# Minibinder design against a YbjN domain-containing protein

The target was a YbjN domain-containing protein from unclassified Candidatus Heimdallarchaeota, and the sequence used may cover a single domain.

Target sequence: MTESENPMLKKVLGYLDEFEWQPENVEDKDGQVTITLVAQLEIREMSITIKFSEDSHWIYFSALFIPTVANNLENVYKKLLEINYSTTLTKFGLSSNGSIYALTELPSKTLDYDEFLSALRRLTNDVNTFFMPIANLVKTNNDDEEEED

Its site spanned helices, strands and loops, mixing aromatic residues (Phe19, Trp21), acidic ones (Asp17, Glu20, Glu45) and glutamines (Gln22, Gln40).

The 80-residue starting minibinder: MSEAERARLRRENARRLKELMRRAERAGEAELLAILRKMEGQNRAGRNLRSIAKIAEKMEKMTPAEAREFLREKEGLLFN

Computed backbone of the complex, before any changes:
């Protein structure tokens, strides 16, 4: 598949090549690009998905943070909101199936190498920092803490 | 990538990393040596083989201090 059909794809692949980061997968379906990267964090290996279209004004980064959350929801969501208030670029969002994703996006038109890497570094750093606090809250069972009356 | 190509890259990477680690140790570059050991572990696990090959090839042309600074930029994304 030639890179000449999508200038943005060529640009992003150039940044990855400059950094010597070989993507696990690159898919272009009718101008909808999905690139899969694997980052090596201290706490785990993390897949990062980069998505954009030729016509889009945005390039999107996402990584599964914590799969389907069904426990201690009020405390987990409150903590996530507090974290989002404090972070730069990275936000944690809730998907329709109850999973939590780490997300960021950048304007595609003015994107450069340093901005591209900065988004990836912030995403990975924030996941590394906040994973254990949230994972611990997810495992805490509010039903086990009785209110005395 | 074919099984034969994976095996070839793994062997070539192992050879290059071992030499780079010897150079780092001789130069007293403890930080560089630590990152190279992480790369060696990933190579043994069959991870990042093409990236490791490109990076190792570049570092052969660097001083140990230059290699340290180069790899510091990769740490936290490619190697931990």
């Amino acid at each position: 598949m030639t890179e000449s059909e999508n200038p943005m794809l060529k640009k992003v692949l150039g940044y990855l090549d400059e950094f010597e980061w070989q993507p696990e997968n690159v898919e272009d379906k009718d101008g909808q690009v999905t690139i899969t990267l694997v980052a090596q964090l201290e706490i785990r290996e993390m897949s990062i998905t980069i998505k954009f279209s030729e016509d889009s004004h945005w390039i999107y980064f996402s990584a599964l943070f914590i799969p389907t959350v069904a426990n201690n929801l009020e405390n987990v969501y409150k903590k996530l909101l507090e974290i989002n208030y404090s972070t730069t670029l990275t936000k944690f969002g809730l998907s329709s199936n109850g999973s939590i994703y780490a997300l960021t996006e950048l304007p595609s038109k003015t994107l450069d190498y340093d901005e591209f890497l900065s988004a990836l570094r912030r995403l990975t750093n924030d996941v590394n920092t906040f994973f254990m606090p949230i994972a611990n809250l997810v495992k805490t069972n509010n039903d086990d803490e009785e209110e005395e009356d | 990538m074919s099984e034969a190509e994976r095996a070839r890259l793994r062997r070539e990477n192992a050879r290059r990393l071992k030499e780079l680690m010897r150079r780092a140790e001789r130069a007293g570059e403890a930080e560089l040596l630590a990152i190279l050991r992480k790369m060696e572990g990933q190579n043994r696990a069959g991870r990042n083989l093409r990236s490791i090959a490109k990076i190792a090839e570049k570092m052969e042309k660097m001083t140990p201090a230059e290699a340290r600074e180069f790899l510091r930029e990769k740490e936290g994304l490619l190697f931990n």

Each variant made one substitution in the running best, which was initially this starting design. All structures and outcomes were computed predictions, with no experiment behind them.

## Helix 4 and the loop facing the target's Glu45

L77A shortened Leu77 in binder helix 4, which lay against the target's Phe19, Trp21, Leu120, Arg121 and Thr124 and shared a backbone hydrogen bond with its Gln40. The variant was inferior by the score. It could not be placed reliably on the target, probably because a methyl group left too much of this largely nonpolar patch uncovered.

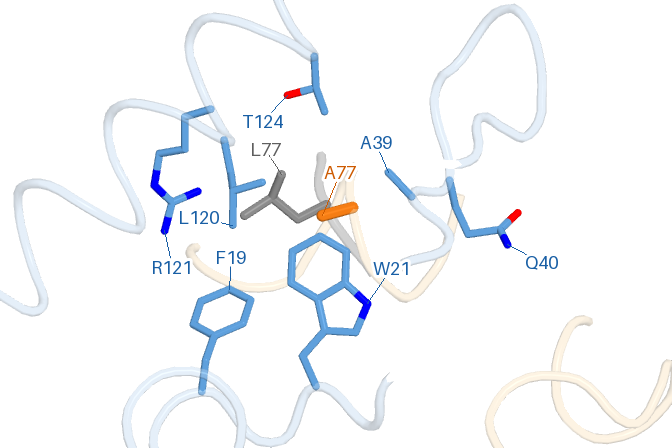
L77A overlaid on the earlier pose near Phe19, Trp21 and Leu120, with the old side chain gray, the new one orange and target residues blue. Each close-up shows one of several predicted models, with close polar atoms joined by dashes; some don't hold up in repeat predictions, and the text doesn't count them.

L78F put a ring in place of the neighboring Leu78, which touched the target's Phe19 and Trp21. By the score, it was inferior to the starting design. No dependable complex emerged, suggesting that a rigid ring fitted poorly beside the target's aromatics.

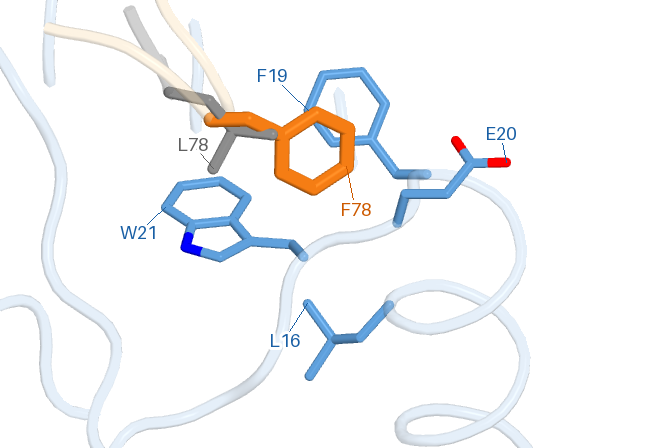
L78F overlaid on the earlier pose, beside the target's Phe19 and Trp21.

L77F enlarged the binder leucine lying against the target's Phe19, Trp21 and Leu120. This proved inferior by the score, and the binder's placement was uncertain. Taken with the alanine result, it implied that the patch suited a medium-sized side chain.

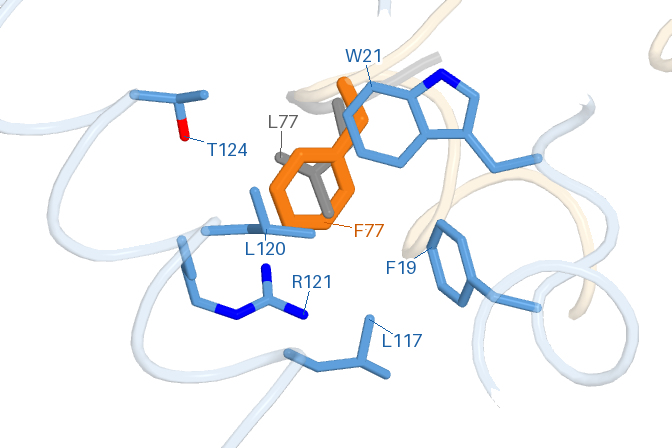
L77F among the target's Phe19, Trp21, Leu117 and Leu120.

R47H replaced a binder loop arginine that formed a salt bridge with the target's Glu45. The score was about level, so Arg47 stayed. Histidine rested against Glu45 and hydrogen-bonded to it, which may have compensated for the lost charge pair.

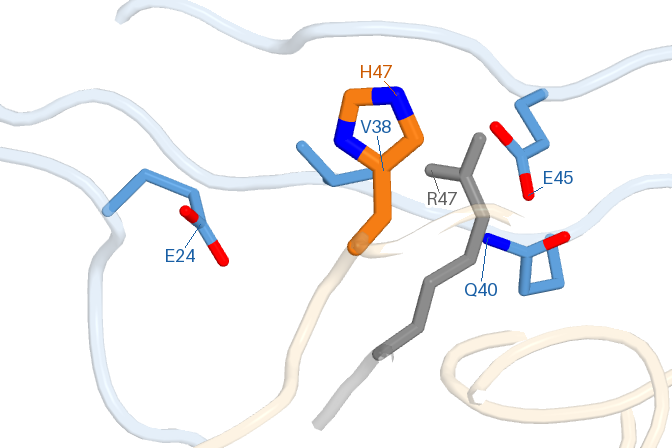
R47H with the target's Gln40 and Glu45.

L78Y exchanged the binder leucine touching the target's Phe19 and Trp21 for tyrosine. The result was inferior by the score, with no trustworthy binding mode. As with phenylalanine, the broad ring was the likely obstacle.

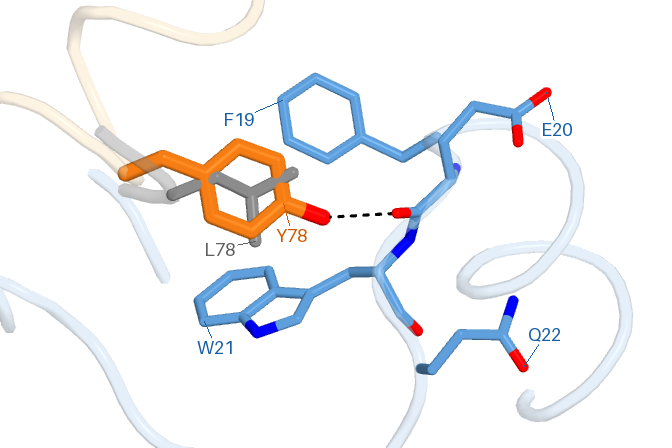
L78Y beside the target's Phe19, Trp21 and Gln22.

## Around the target's Gln40 and Glu20

Q42Y changed Gln42 in binder helix 2, which leaned on the target's Gln40. Superior by the score, this variant became the running best. Tyrosine kept that contact, while binder Arg47 also reached Gln40 and binder Asn48 gained hydrogen bonds to Gln40 and the target's Val38 backbone. Binder residues 77, 78 and 80 gave up some contacts. The larger side chain may have settled the nearby loop against the target strand.

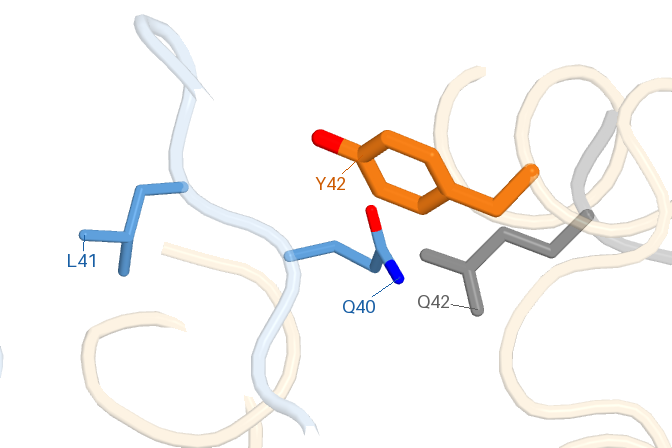
Q42Y with the target's Gln40 and Leu41.

F70Y added a hydroxyl to Phe70 in binder helix 4, whose ring rested on the target's Glu20. It was inferior to the running best by the score. A hydrogen bond to Glu20 replaced the packing, and although some earlier contacts returned, those recently gained by binder Arg47 and Asn48 disappeared. Accommodating the hydroxyl perhaps shifted the binder.

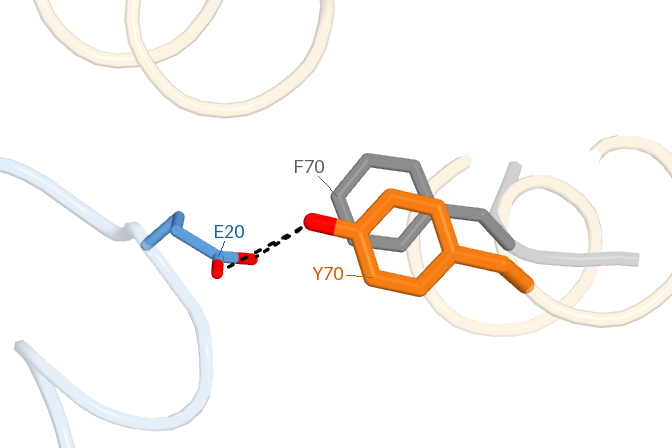
F70Y beside the target's Glu20.

N48M removed the binder loop amide that hydrogen-bonded to the target's Gln40 and Val38 backbone. The score marked it as inferior. Methionine lay against Gln40 without either bond, and binder Phe79 lost contact with Gln40. Nonpolar contact apparently could not replace the amide's bonds.

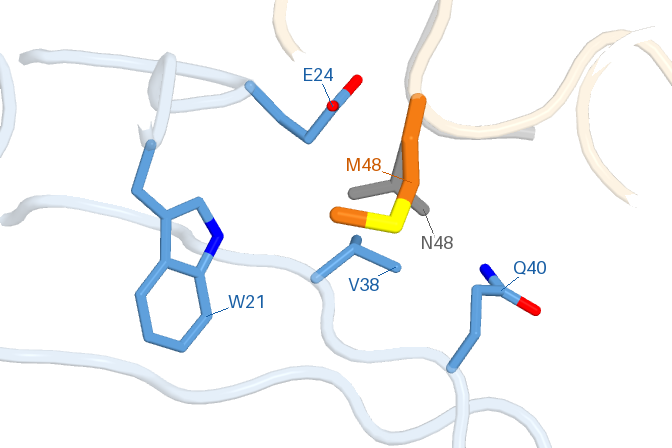
N48M near the target's Val38 and Gln40.

F70M swapped the binder ring resting on the target's Glu20 for a flexible chain. This variant was far inferior by the score and had no reliable placement. Together with F70Y, it suggested a preference for a flat, wholly nonpolar ring.

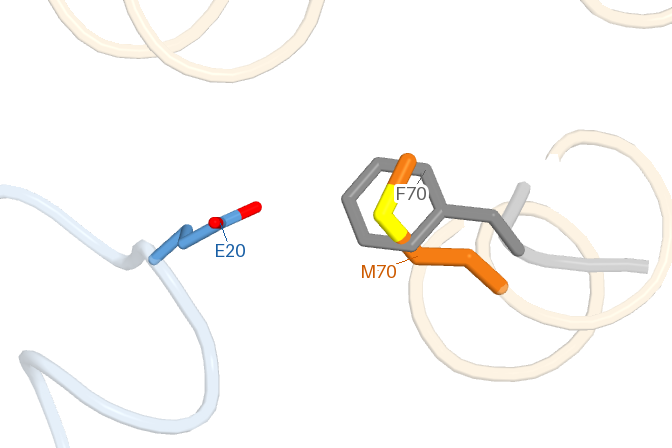
F70M with the target's Glu20.

K38R altered Lys38 in binder helix 2, which had no lasting contact with the target. The score was essentially unchanged, and lysine was retained. Arginine found no steady partner either, and the contacts gained and lost elsewhere seemed to cancel.

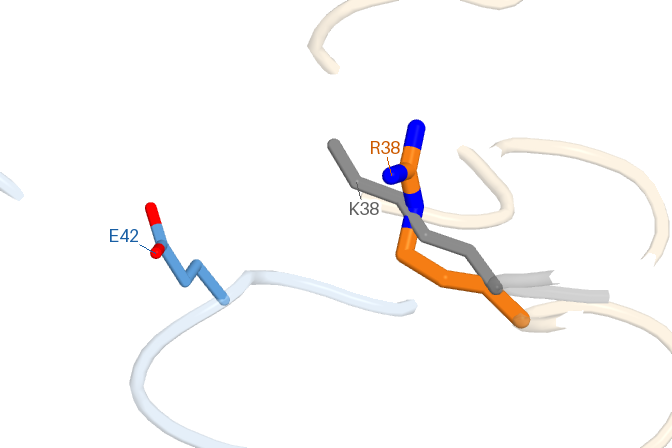
K38R and the target's Glu42.

## Helix 4 at the target's Phe19 and Trp21

L77I moved the side-chain branch of binder Leu77, then in contact with the target's Phe19, Trp21, Leu120, Arg121 and Thr124. The variant was far superior by the score and was carried forward. Isoleucine traded packing against Thr124 for the target's Leu117 and kept the rest, while binder Lys54 gained contact with the target's Gln22. Since the two side chains are the same size, shape probably made the difference.

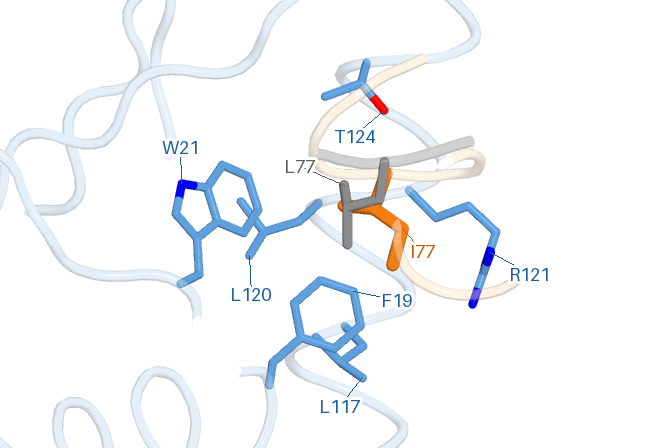
L77I among the target's Phe19, Trp21, Leu117, Leu120 and Arg121.

K74Y replaced Lys74 in binder helix 4, which lay along the target's Phe19 and Glu20, hydrogen-bonding to the backbone of the first and forming a salt bridge with the second. By the score it was far inferior. No convincing complex was predicted, plausibly because tyrosine could not reproduce the charged amine's interactions.

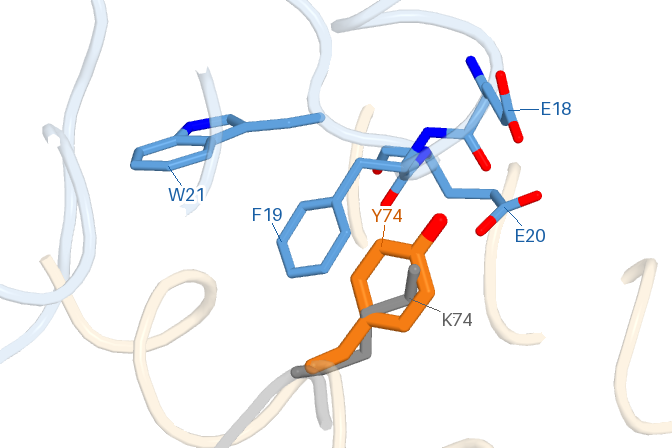
K74Y overlaid on the earlier pose, near the target's Phe19 and Glu20.

L78M substituted binder Leu78, which by then touched the target's Trp21 and shared a backbone hydrogen bond with its Gln40. It came out superior by the score and became the running best. Methionine kept both contacts and reached the target's Phe19, while the backbone of binder Ile77 gained a hydrogen bond to the target's Thr124. A slender, flexible chain seemed to fit where rings had not.

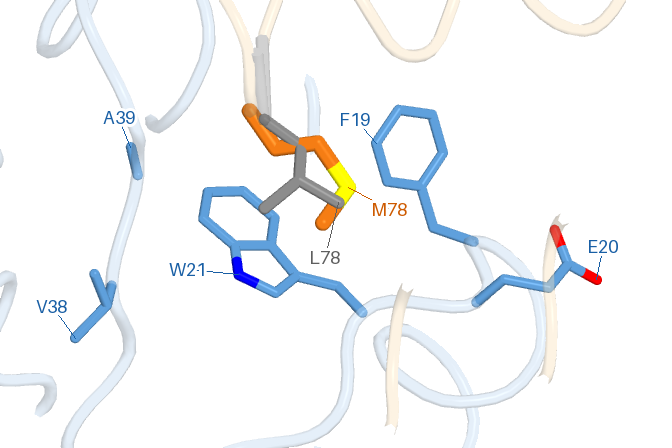
L78M beside the target's Phe19, Trp21 and Val38.

## The loops beside the target's Gln40

N48L put leucine in place of the binder asparagine bonded to the target's Gln40 and Val38 backbone. It was inferior by the score. Leucine touched Gln40 but made neither bond, and contacts near the binder's C-terminus rearranged, with Ile77 losing the target's Leu117. Like N48M, this pointed to a need for a polar side chain.

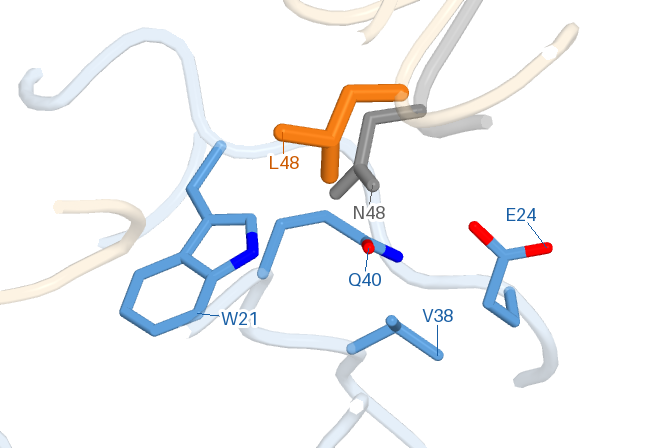
N48L near the target's Trp21, Val38 and Gln40.

F79Y added a hydroxyl to Phe79 in the binder's terminal loop, which lay against the target's Gln40. The variant was far inferior by the score. Tyrosine still touched Gln40, binder Asn48 gained packing there, and binder Ile55 lost the target's Glu20. These modest changes did not explain so large a drop.

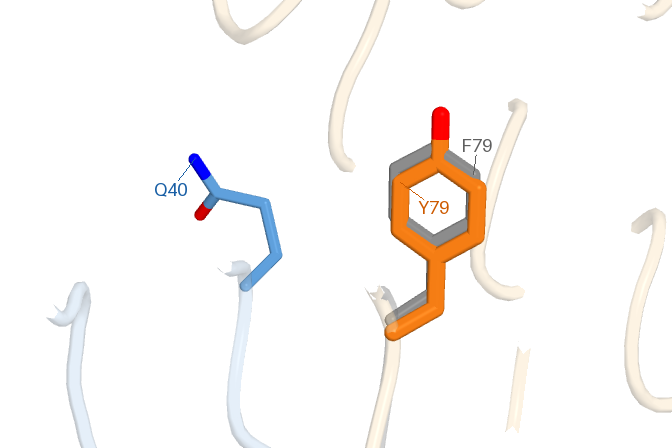
F79Y with the target's Gln40.

## The acidic edge at the target's Asp17 and Glu20

K54Q neutralized Lys54 in binder helix 3, which formed a salt bridge with the target's Asp17 and touched its Glu20 and Gln22. The score placed it far inferior to the running best. Glutamine hydrogen-bonded to Asp17 and Gln22 and still touched Glu20, so the missing positive charge was the likely cause.

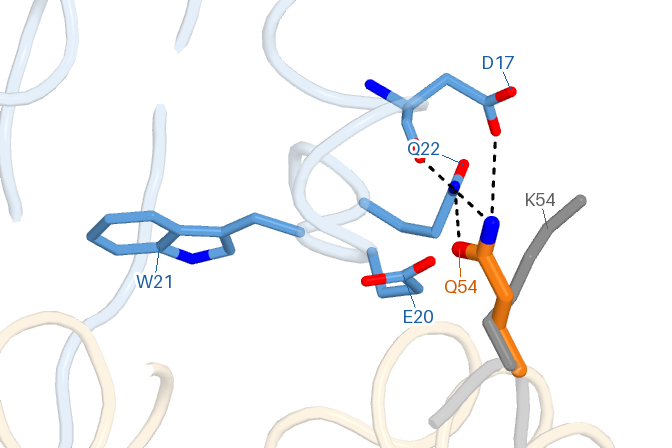
K54Q among the target's Asp17, Glu20 and Gln22.

K74V put a short, branched residue in place of the binder lysine that engaged the target's Phe19 backbone and Glu20. It was far inferior by the score, and its position on the target was unresolved. With both valine and tyrosine faring poorly, lysine's reach and charge appeared to matter.

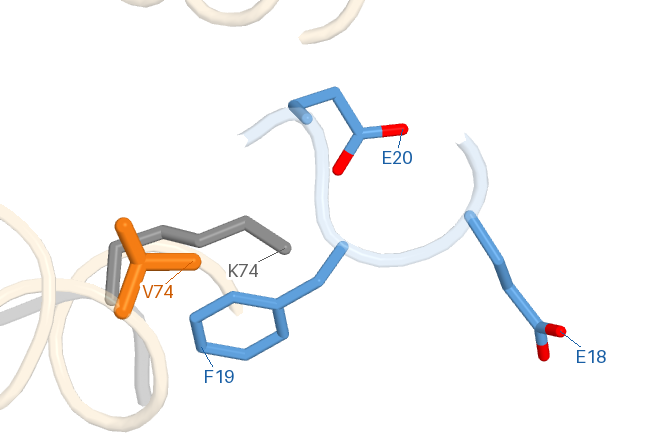
K74V overlaid on the earlier pose, near the target's Glu18, Phe19 and Glu20.

## The whole interface

The best design carried Q42Y, L77I and L78M. It was far superior to the start by the score, and its interface was predicted with confidence.

Final sequence: MSEAERARLRRENARRLKELMRRAERAGEAELLAILRKMEGYNRAGRNLRSIAKIAEKMEKMTPAEAREFLREKEGIMFN

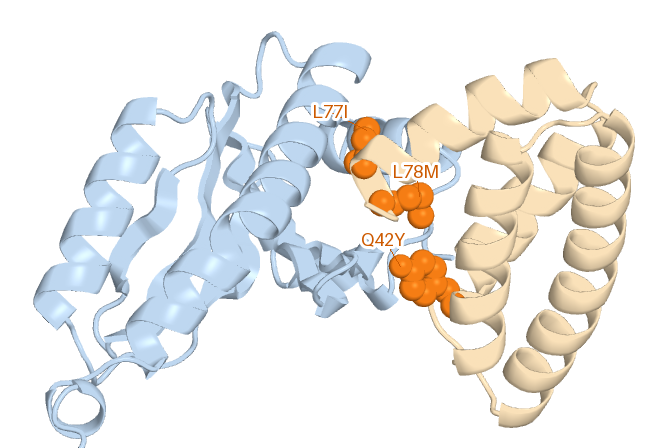
The final complex, with the target pale blue, the binder pale orange and the side chains changed by Q42Y, L77I and L78M as orange spheres.

The predictions favored medium-sized, nonaromatic hydrophobic residues against the target's Phe19 and Trp21: isoleucine at binder position 77 and methionine at 78. Facing the target's Asp17 and Glu20, they favored positively charged lysines at 54 and 74, with phenylalanine at 70. Around the target's Gln40, they preferred tyrosine at binder position 42, a hydrogen-bonding asparagine at 48 and phenylalanine at 79. Binder positions 38 and 47 each tolerated the one alternative tried.

The predictions disfavored rings at binder positions 77 and 78, alanine at 77, nonpolar residues at 48, methionine at 70, an added hydroxyl at 70 or 79, and loss of the charge at 54 or 74.